# Fitting a nanobody to an SSI family inhibitor

A phenylalanine on one of the target's strands stands out in this site, with several of the binder's side chains gathered around it. The target is an SSI family serine proteinase inhibitor from Streptosporangiaceae, and the binder is a nanobody. Every structure and outcome here is computed, and none is measured.

Target sequence: MKARTKSLVVTVARGEAGTKPQRFALLSCSSALGTHPAPGKACPMLEKAGGDPANLQPDPAVACPMLFDPVTVTASGIWNDAYVRFEHTYGNACQLRAMTGAIFAF

Starting nanobody: EVQLVESGGGLVQPGGSLRLSCAASGYTSSIIMMGWYRQAPGKGREFVAAILRSGATGYADSVKGRFTISRDNSKNTVYLQMNSLRAEDTAVYYCAAFSLSEGARLYWGQGTQVTVSS

Predicted complex (target, then binder):
């Protein structure tokens, strides 16, 4: 069975818009040609979410401050045969990490 | 489909400079990232640099401060300015584009040889 494409360009931007990201990675869960520093941690999380970051399950044991220091992340690519387009603003980096784990940790 | 054509490779002395170009054609509206990989003899293909449509750039640690990626937004063309070249930069350099068109994937050029000879 040939593996299908599981690759996303993921970005992190300060603020409430994803249009001027400060950093990005190619997260490939189907090849060795990505640039993400920890695909071994990020890819299992995406497998559980069916490739859609909107389906990620937060870690219920993490408590985050209510500080408003927003960060906006995007994911764009393909997971198997489905296009992925995700953008979300988290209130701060703690909330981002609690919700998304290693996926945007680059 | 996307086609990528590289140019600008050649033979250069250590400490010298080269500028690579990659022009994308075909269905380019879905390209979200373009960049460069390289492959030295006996090694796997490794990441060098990439640029997003937004202008954000990323580099492998081995080339930071020496290489600069840029793009011409009007032409779907990216450039790799390579300064302070070293023998270990010798490789075939491949342009790559990540496109969200049908069957989203990395597209590759045919490669251009860069040789740094001491």
């Amino acid at each position: 069975m040939k593996a299908r494409t599981k690759s996303l360009v993921v970005t992190v931007a300060r603020g409430e818009a994803g249009t001027k990201p400060q950093r990005f990675a190619l997260l490939s869960c189907s090849s060795a040609l990505g640039t993400h520093p920890a695909p071994g941690k990020a890819c299992p999380m995406l497998e559980k979410a069916g490739g859609d970051p909107a389906n990620l399950q937060p870690d219920p044991a993490v408590a985050c401050p209510m500080l408003f220091d927003p960060v906006t992340v995007t994911a764009s690519g393909i997971w198997n045969d489905a296009y992925v387009r995700f953008e979300h603003t988290y209130g701060n980096a703690c909330q981002l990490r609690a919700m998304t784990g290693a996926i945007f940790a680059f | 489909e996307v086609q990528l054509v590289e140019s600008g490779g050649g033979l250069v002395q250590p400490g010298g400079s080269l500028r690579l170009s990659c022009a994308a054609s075909g269905y380019t509206s879905s390209i979200i990232m373009m960049g460069w990989y390289r492959q030295a003899p006996g090694k796997g293909r490794e990441f060098v640099a990439a640029i997003l449509r937004s202008g954000a750039t990323g580099y492998a640690d081995s080339v930071k401060g020496r290489f600069t990626i840029s793009r011409d937004n009007s032409k779907n063309t990216v450039y790799l300015q390579m300064n302070s070249l070293r023998a270990e930069d010798t490789a075939v350099y491949y342009c790559a584009a990540f496109s969200l068109s049908e069957g989203a994937r990395l597209y590759w050029g045919q490669g251009t040889q860069v040789t740094v000879s001491s």

All changes are in the nanobody, which is numbered sequentially rather than by an antibody scheme. Each trial alters the baseline, meaning the best design so far.

## 1. G58N

G58, in the CDR2 loop, only grazes target F24. What is the expected effect of G58N on binding?

It is expected to enhance binding, and it joins the baseline. N58 rests against target F24 and hydrogen-bonds to that residue's backbone and to target T35. The amide probably helps by reaching polar partners that glycine cannot.

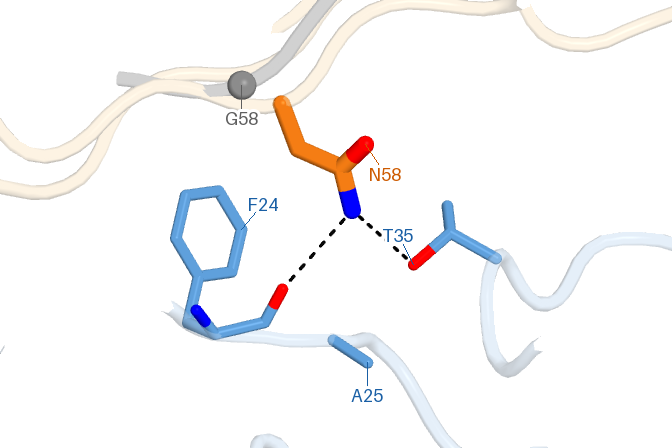
G58N beside target F24, A25 and T35, with the old side chain gray, the new one orange and target residues blue. In every panel, a dashed line is a polar contact in that particular model; the description keeps to bonds found in a majority of the models.

## 2. S54N

S54 in CDR2 brushes target T19 and P21. True or false: with S54N, predicted binding falls below the baseline's?

True, by a wide margin. N54 hydrogen-bonds to the backbone of target T19 and leans on P21, apparent gains that leave the loss unexplained.

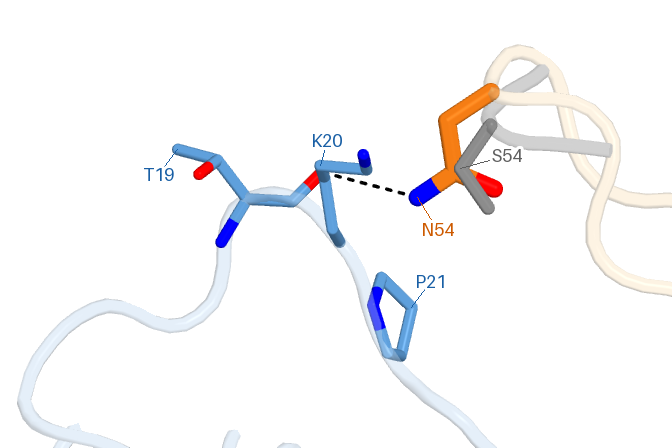
S54N near target T19, K20 and P21.

## 3. S54T + A56I

S54 skims target T19 and P21, while nearby A56 sits against target F24. Would adopting S54T + A56I improve the binder?

No, it is a predicted setback. T54 meets target P21, and I56 spreads along target P21 through F24. Broader contact does not account for the decline, and neither change is tested alone.

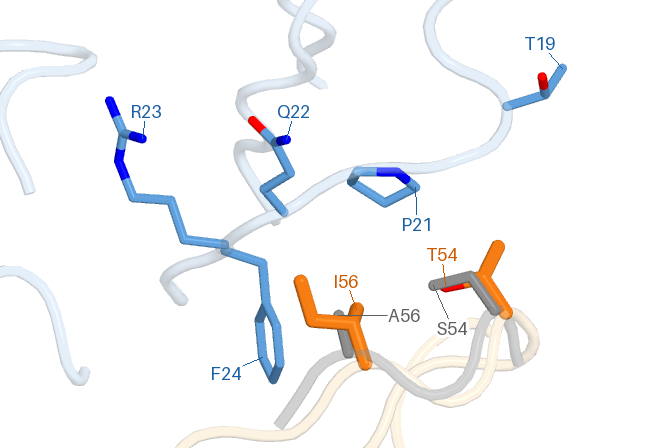
S54T + A56I with target T19 and P21 through F24.

## 4. N58D + G103K

N58 hydrogen-bonds to target F24 and T35, and G103 in CDR3 just reaches target I78 and Y83. Does N58D + G103K strengthen, weaken or preserve binding?

It weakens binding greatly, by this estimate. The variant cannot be placed reliably on the target. Both changes introduce charge, which can be costly at an interface, but the cause remains uncertain.

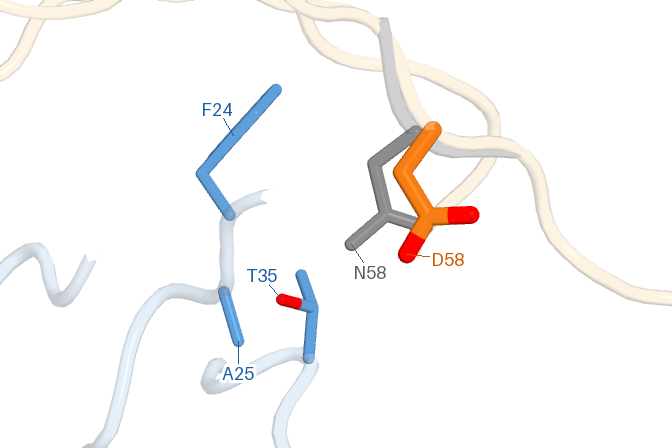
N58D, laid onto the baseline's pose, with target F24, A25 and T35.

## 5. S54F + L100Y

S54 lies at the fringe of target T19 and P21. L100 in CDR3 contacts target G77, and its backbone hydrogen-bonds to target Y83. Does S54F + L100Y help or hurt?

It hurts badly in the prediction. Y100 keeps the backbone bond and covers target S76, G77 and Y83, but F54 only grazes target T19. Binder N58 loses its bond to target T35, which may contribute.

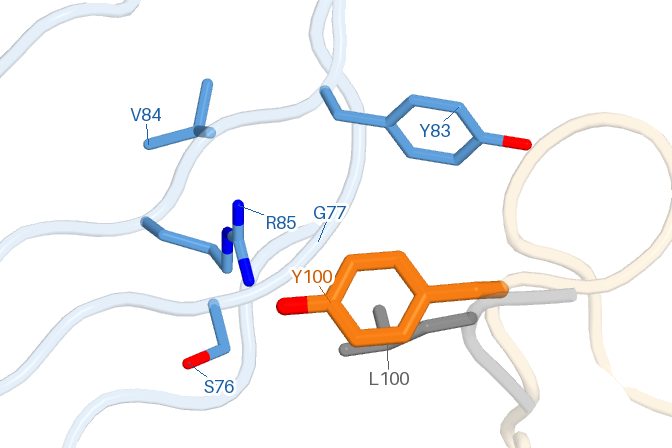
L100Y near target S76, G77 and Y83.

## 6. F98L

F98 in CDR3 lies against target S7, V9 and G77. What consequence does F98L have for binding?

Predicted binding becomes weaker. L98 makes only glancing contact with target V9 and L26, although binder L52 now reaches V9. Leucine seems too small to replace the ring across these strands.

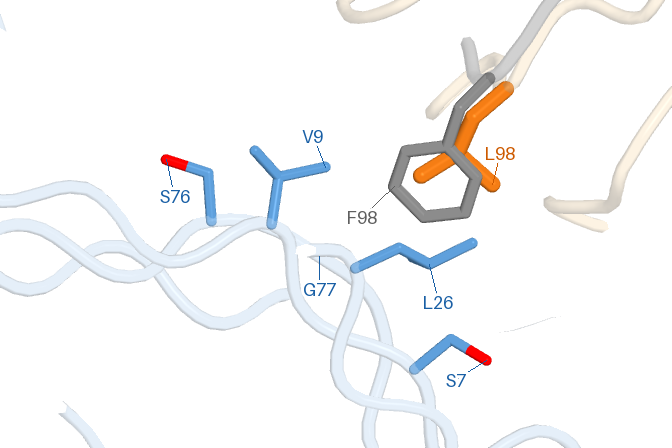
F98L among target S7, V9, L26 and G77.

## 7. A56V + A104G

A56 contacts target F24, and A104 in CDR3 contacts target I78. How is A56V + A104G expected to affect binding?

It is expected to enhance binding, and both changes enter the baseline alongside N58. V56 spans target P21 through F24, the backbones of binder G103 and G104 hydrogen-bond to target T5, and binder L100 gains target I78. Valine may fill space while glycine lets CDR3 settle differently, but their contributions cannot be separated.

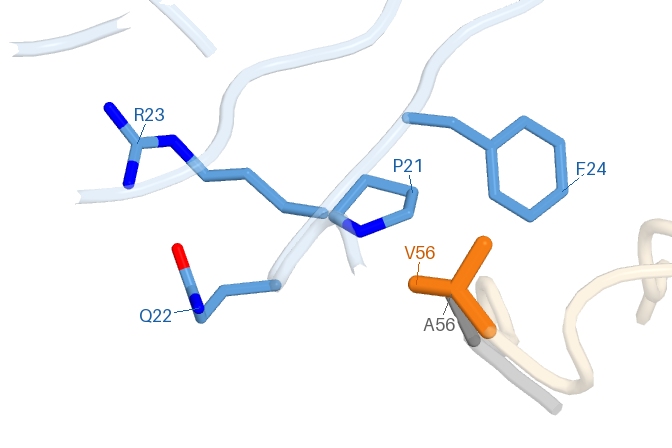
A56V against target P21, Q22, R23 and F24.

## 8. V56L + N58R

V56 covers target P21 through F24, and N58 bonds to target F24 and T35. True or false: V56L + N58R is predicted to bind less well than the baseline?

True, modelled binding declines. L56 covers the same stretch, while R58 hydrogen-bonds to the backbones of target F24 and T35 and touches A25. These contacts reveal no clear cause.

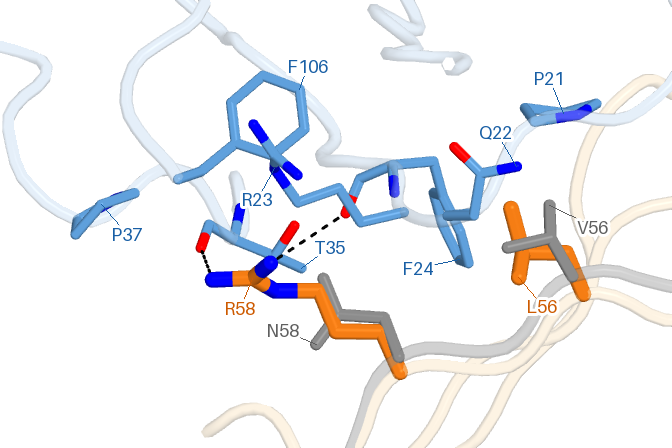
V56L + N58R with target P21 through F24 and T35.

## 9. G103R

The backbone of G103 hydrogen-bonds to target T5. Would swapping the baseline for G103R be an improvement?

No, it is predicted to be a lateral move, so the baseline stays. R103 loses the bond and only brushes target T5, I78 and D81, suggesting that this bond is dispensable.

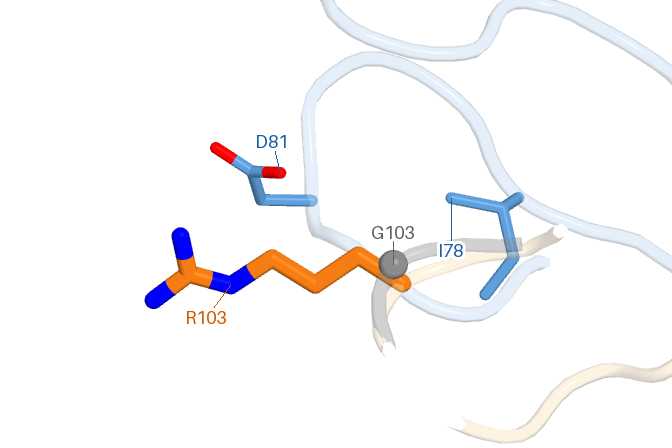
G103R near target I78 and D81.

## 10. S54L + V56I

S54 lightly touches target T19 and P21, and V56 lies along target P21 through F24. Is binding strengthened, weakened or preserved by S54L + V56I?

It is weakened, by this estimate. L54 rests on target P21, and I56 finds no partners beyond valine's. The added bulk may fit poorly at either position.

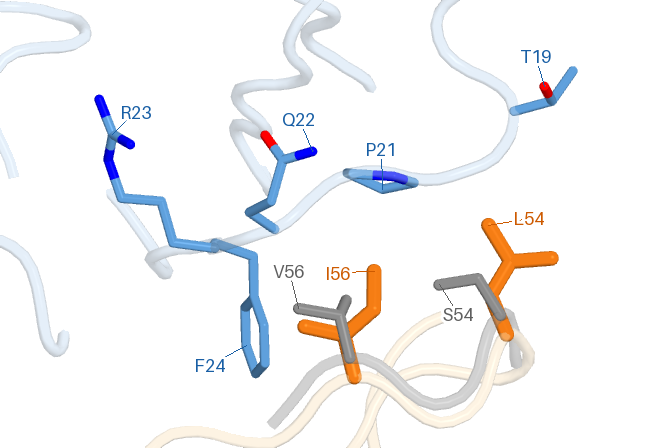
S54L + V56I beside target T19 and P21 through F24.

## 11. L52F + L106I

L52 in CDR2 contacts target V9 and F24, while L106 in CDR3 contacts target L33. Does L52F + L106I help or hurt?

It hurts predicted binding severely, and no dependable arrangement of the complex emerges. A ring at position 52 might crowd target F24, though the isoleucine could also be responsible.

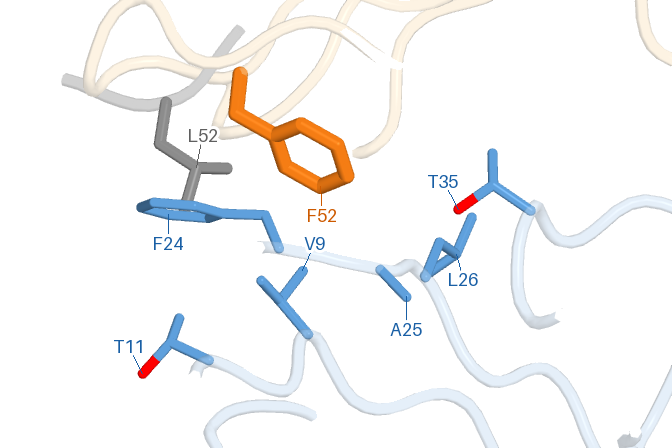
L52F with target V9, T11, F24 and L26.

## 12. L106Y

L106 rests against target L33. What does L106Y do to binding?

Computed binding is about unchanged, and the baseline keeps leucine. Y106 retains target L33, adds L26 and hydrogen-bonds to S7. Meanwhile binder F98 trades target V9 for T5, possibly offsetting those gains.

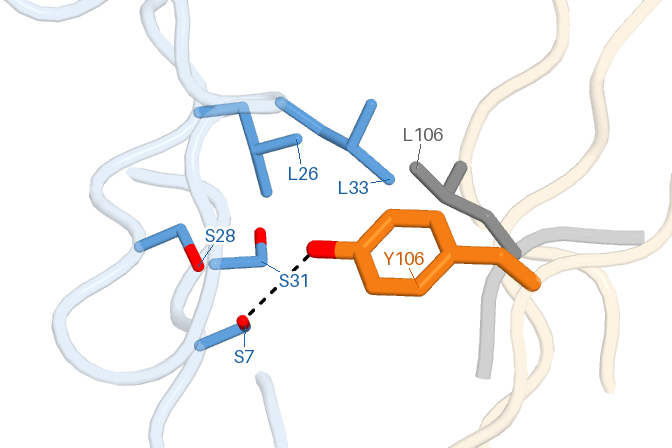
L106Y near target S7, L26 and L33.

## 13. N58G + F98V

N58 bonds to target F24 and T35, and F98 covers target S7, V9 and L26. What effect should be expected from N58G + F98V?

Binding is expected to diminish sharply. G58 loses the hydrogen bonds, V98 no longer reaches target S7, and binder G104 loses its bond to target T5. This agrees with the earlier single changes at 58 and 98.

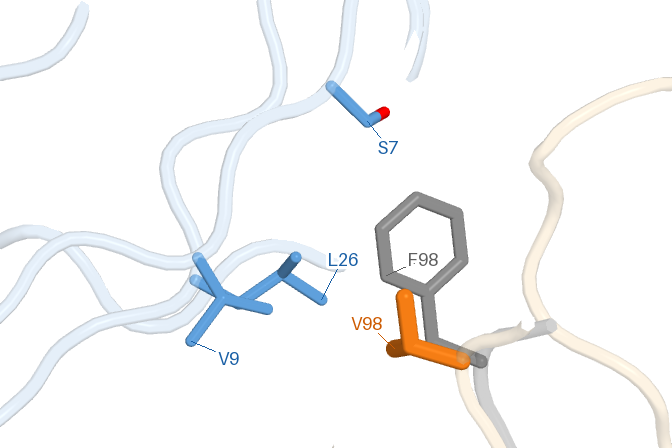
F98V with target S7, V9 and L26.

## 14. S54Y

S54 makes marginal contact with target T19 and P21. True or false: with S54Y, predicted binding is no longer as good as the baseline's?

True, it is predicted to bind less well. Y54 merely skims target T19. Every larger residue tried here belongs to a poorer design, hinting that this loop position prefers a small one.

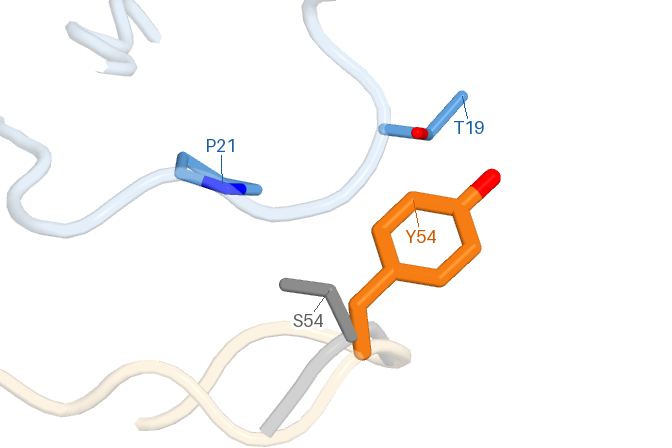
S54Y beside target T19 and P21.

## 15. T57L + G103P

T57 in CDR2 grazes target F24, and the G103 backbone bonds to target T5. Would T57L + G103P improve on the baseline?

No, the prediction is about level, and neither change is kept. L57 remains peripheral, and P103, lacking a backbone NH, has no steady partner. Binder N58 loses its bond to target T35, but new contacts, such as binder M33 with target V9, may compensate.

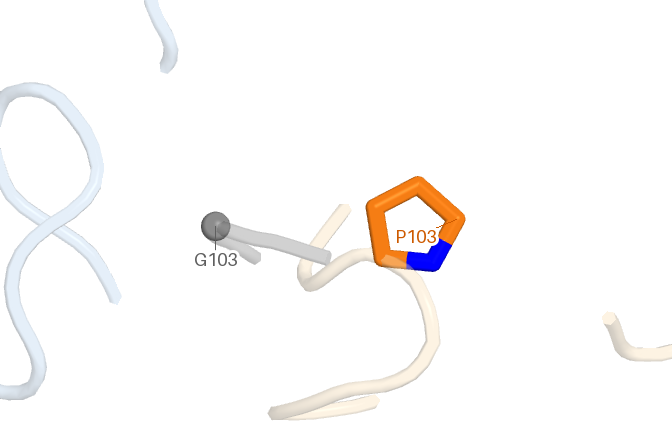
G103P, with the earlier binder laid onto the new pose and no target residue close enough to draw.

## 16. I32M + L100M

I32 in CDR1 contacts target V9, and L100 lies against target G77, I78 and Y83. Does I32M + L100M strengthen, weaken or preserve binding?

It weakens binding, by this estimate. Both methionines keep those partners, and M32 adds target S76. Their greater flexibility may make them costlier to hold in place.

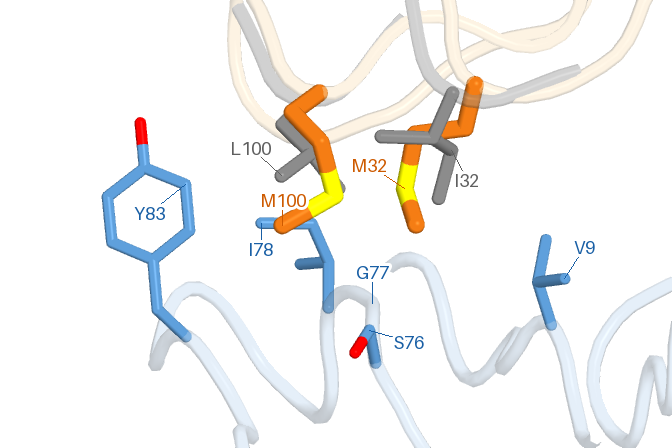
I32M + L100M with target V9, S76, G77, I78 and Y83.

## 17. M33V + L100T

M33 in CDR1 touches target F24 and L26, and L100 covers target G77, I78 and Y83. Does M33V + L100T help or hurt?

It hurts, according to the prediction. Both positions keep their partners and V33 adds target V9, but binder F98 shifts from target V9 and L26 toward T5 and I78. Shorter side chains may fill this hydrophobic surface less snugly.

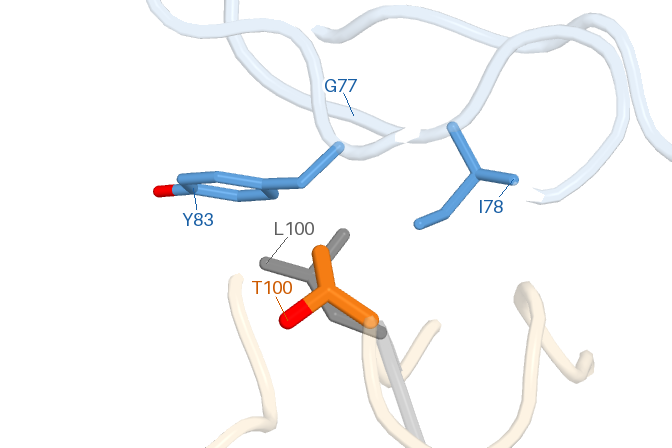
L100T against target G77, I78 and Y83.

## 18. V56I + N58W

V56 runs along target P21 through F24, and N58 bonds to target F24 and T35. What consequence does V56I + N58W have?

Predicted binding becomes far weaker, with no trustworthy placement on the target. Bulky tryptophan probably cannot reproduce asparagine's bonding, though isoleucine may share the blame.

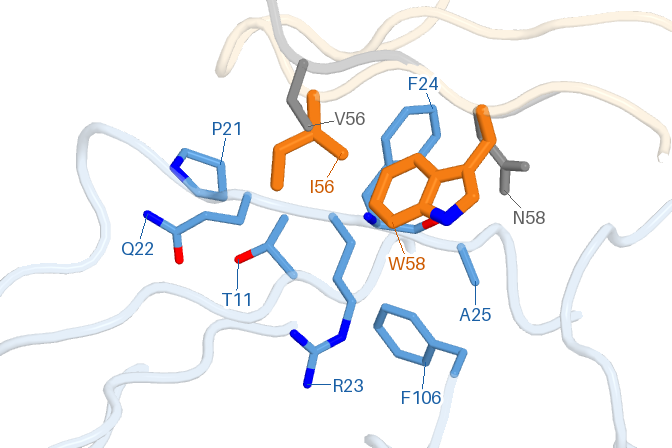
V56I + N58W, laid onto the baseline's pose, with target P21 through A25.

## What this target wants

The best design carries G58N + A56V + A104G and is predicted to bind far better than the starting nanobody.

Final sequence: EVQLVESGGGLVQPGGSLRLSCAASGYTSSIIMMGWYRQAPGKGREFVAAILRSGVTNYADSVKGRFTISRDNSKNTVYLQMNSLRAEDTAVYYCAAFSLSEGGRLYWGQGTQVTVSS

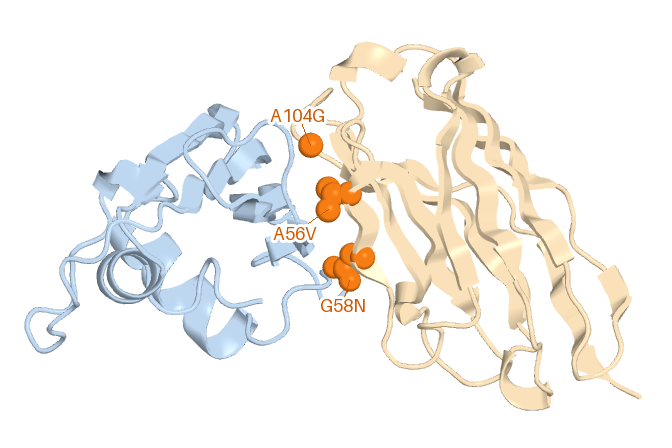
The final complex, with the target pale blue, the binder pale orange and side chains that differ from the start as orange spheres.

The predictions favor a hydrophobic face over target V9, F24 and L26, supplied by binder I32, M33, A50, L52 and an aromatic F98. Binder L100 covers target G77, I78 and Y83. Target L33 is met by framework Y37 and W108 and by binder position 106, where leucine and tyrosine serve about equally.

Around that face, they favor asparagine at binder position 58, bonding to target T35 and the backbone of F24, and valine at 56 paired with glycine at 104. Binder position 103 appears tolerant of arginine or proline.

They disfavor enlarging binder S54 or shrinking F98. Designs with charged or bulky residues at 58, anything larger than valine at 56, or a replacement for L100 also fare worse, although those changes are only tested in combination. Extra contacts alone are a poor guide to better predicted binding.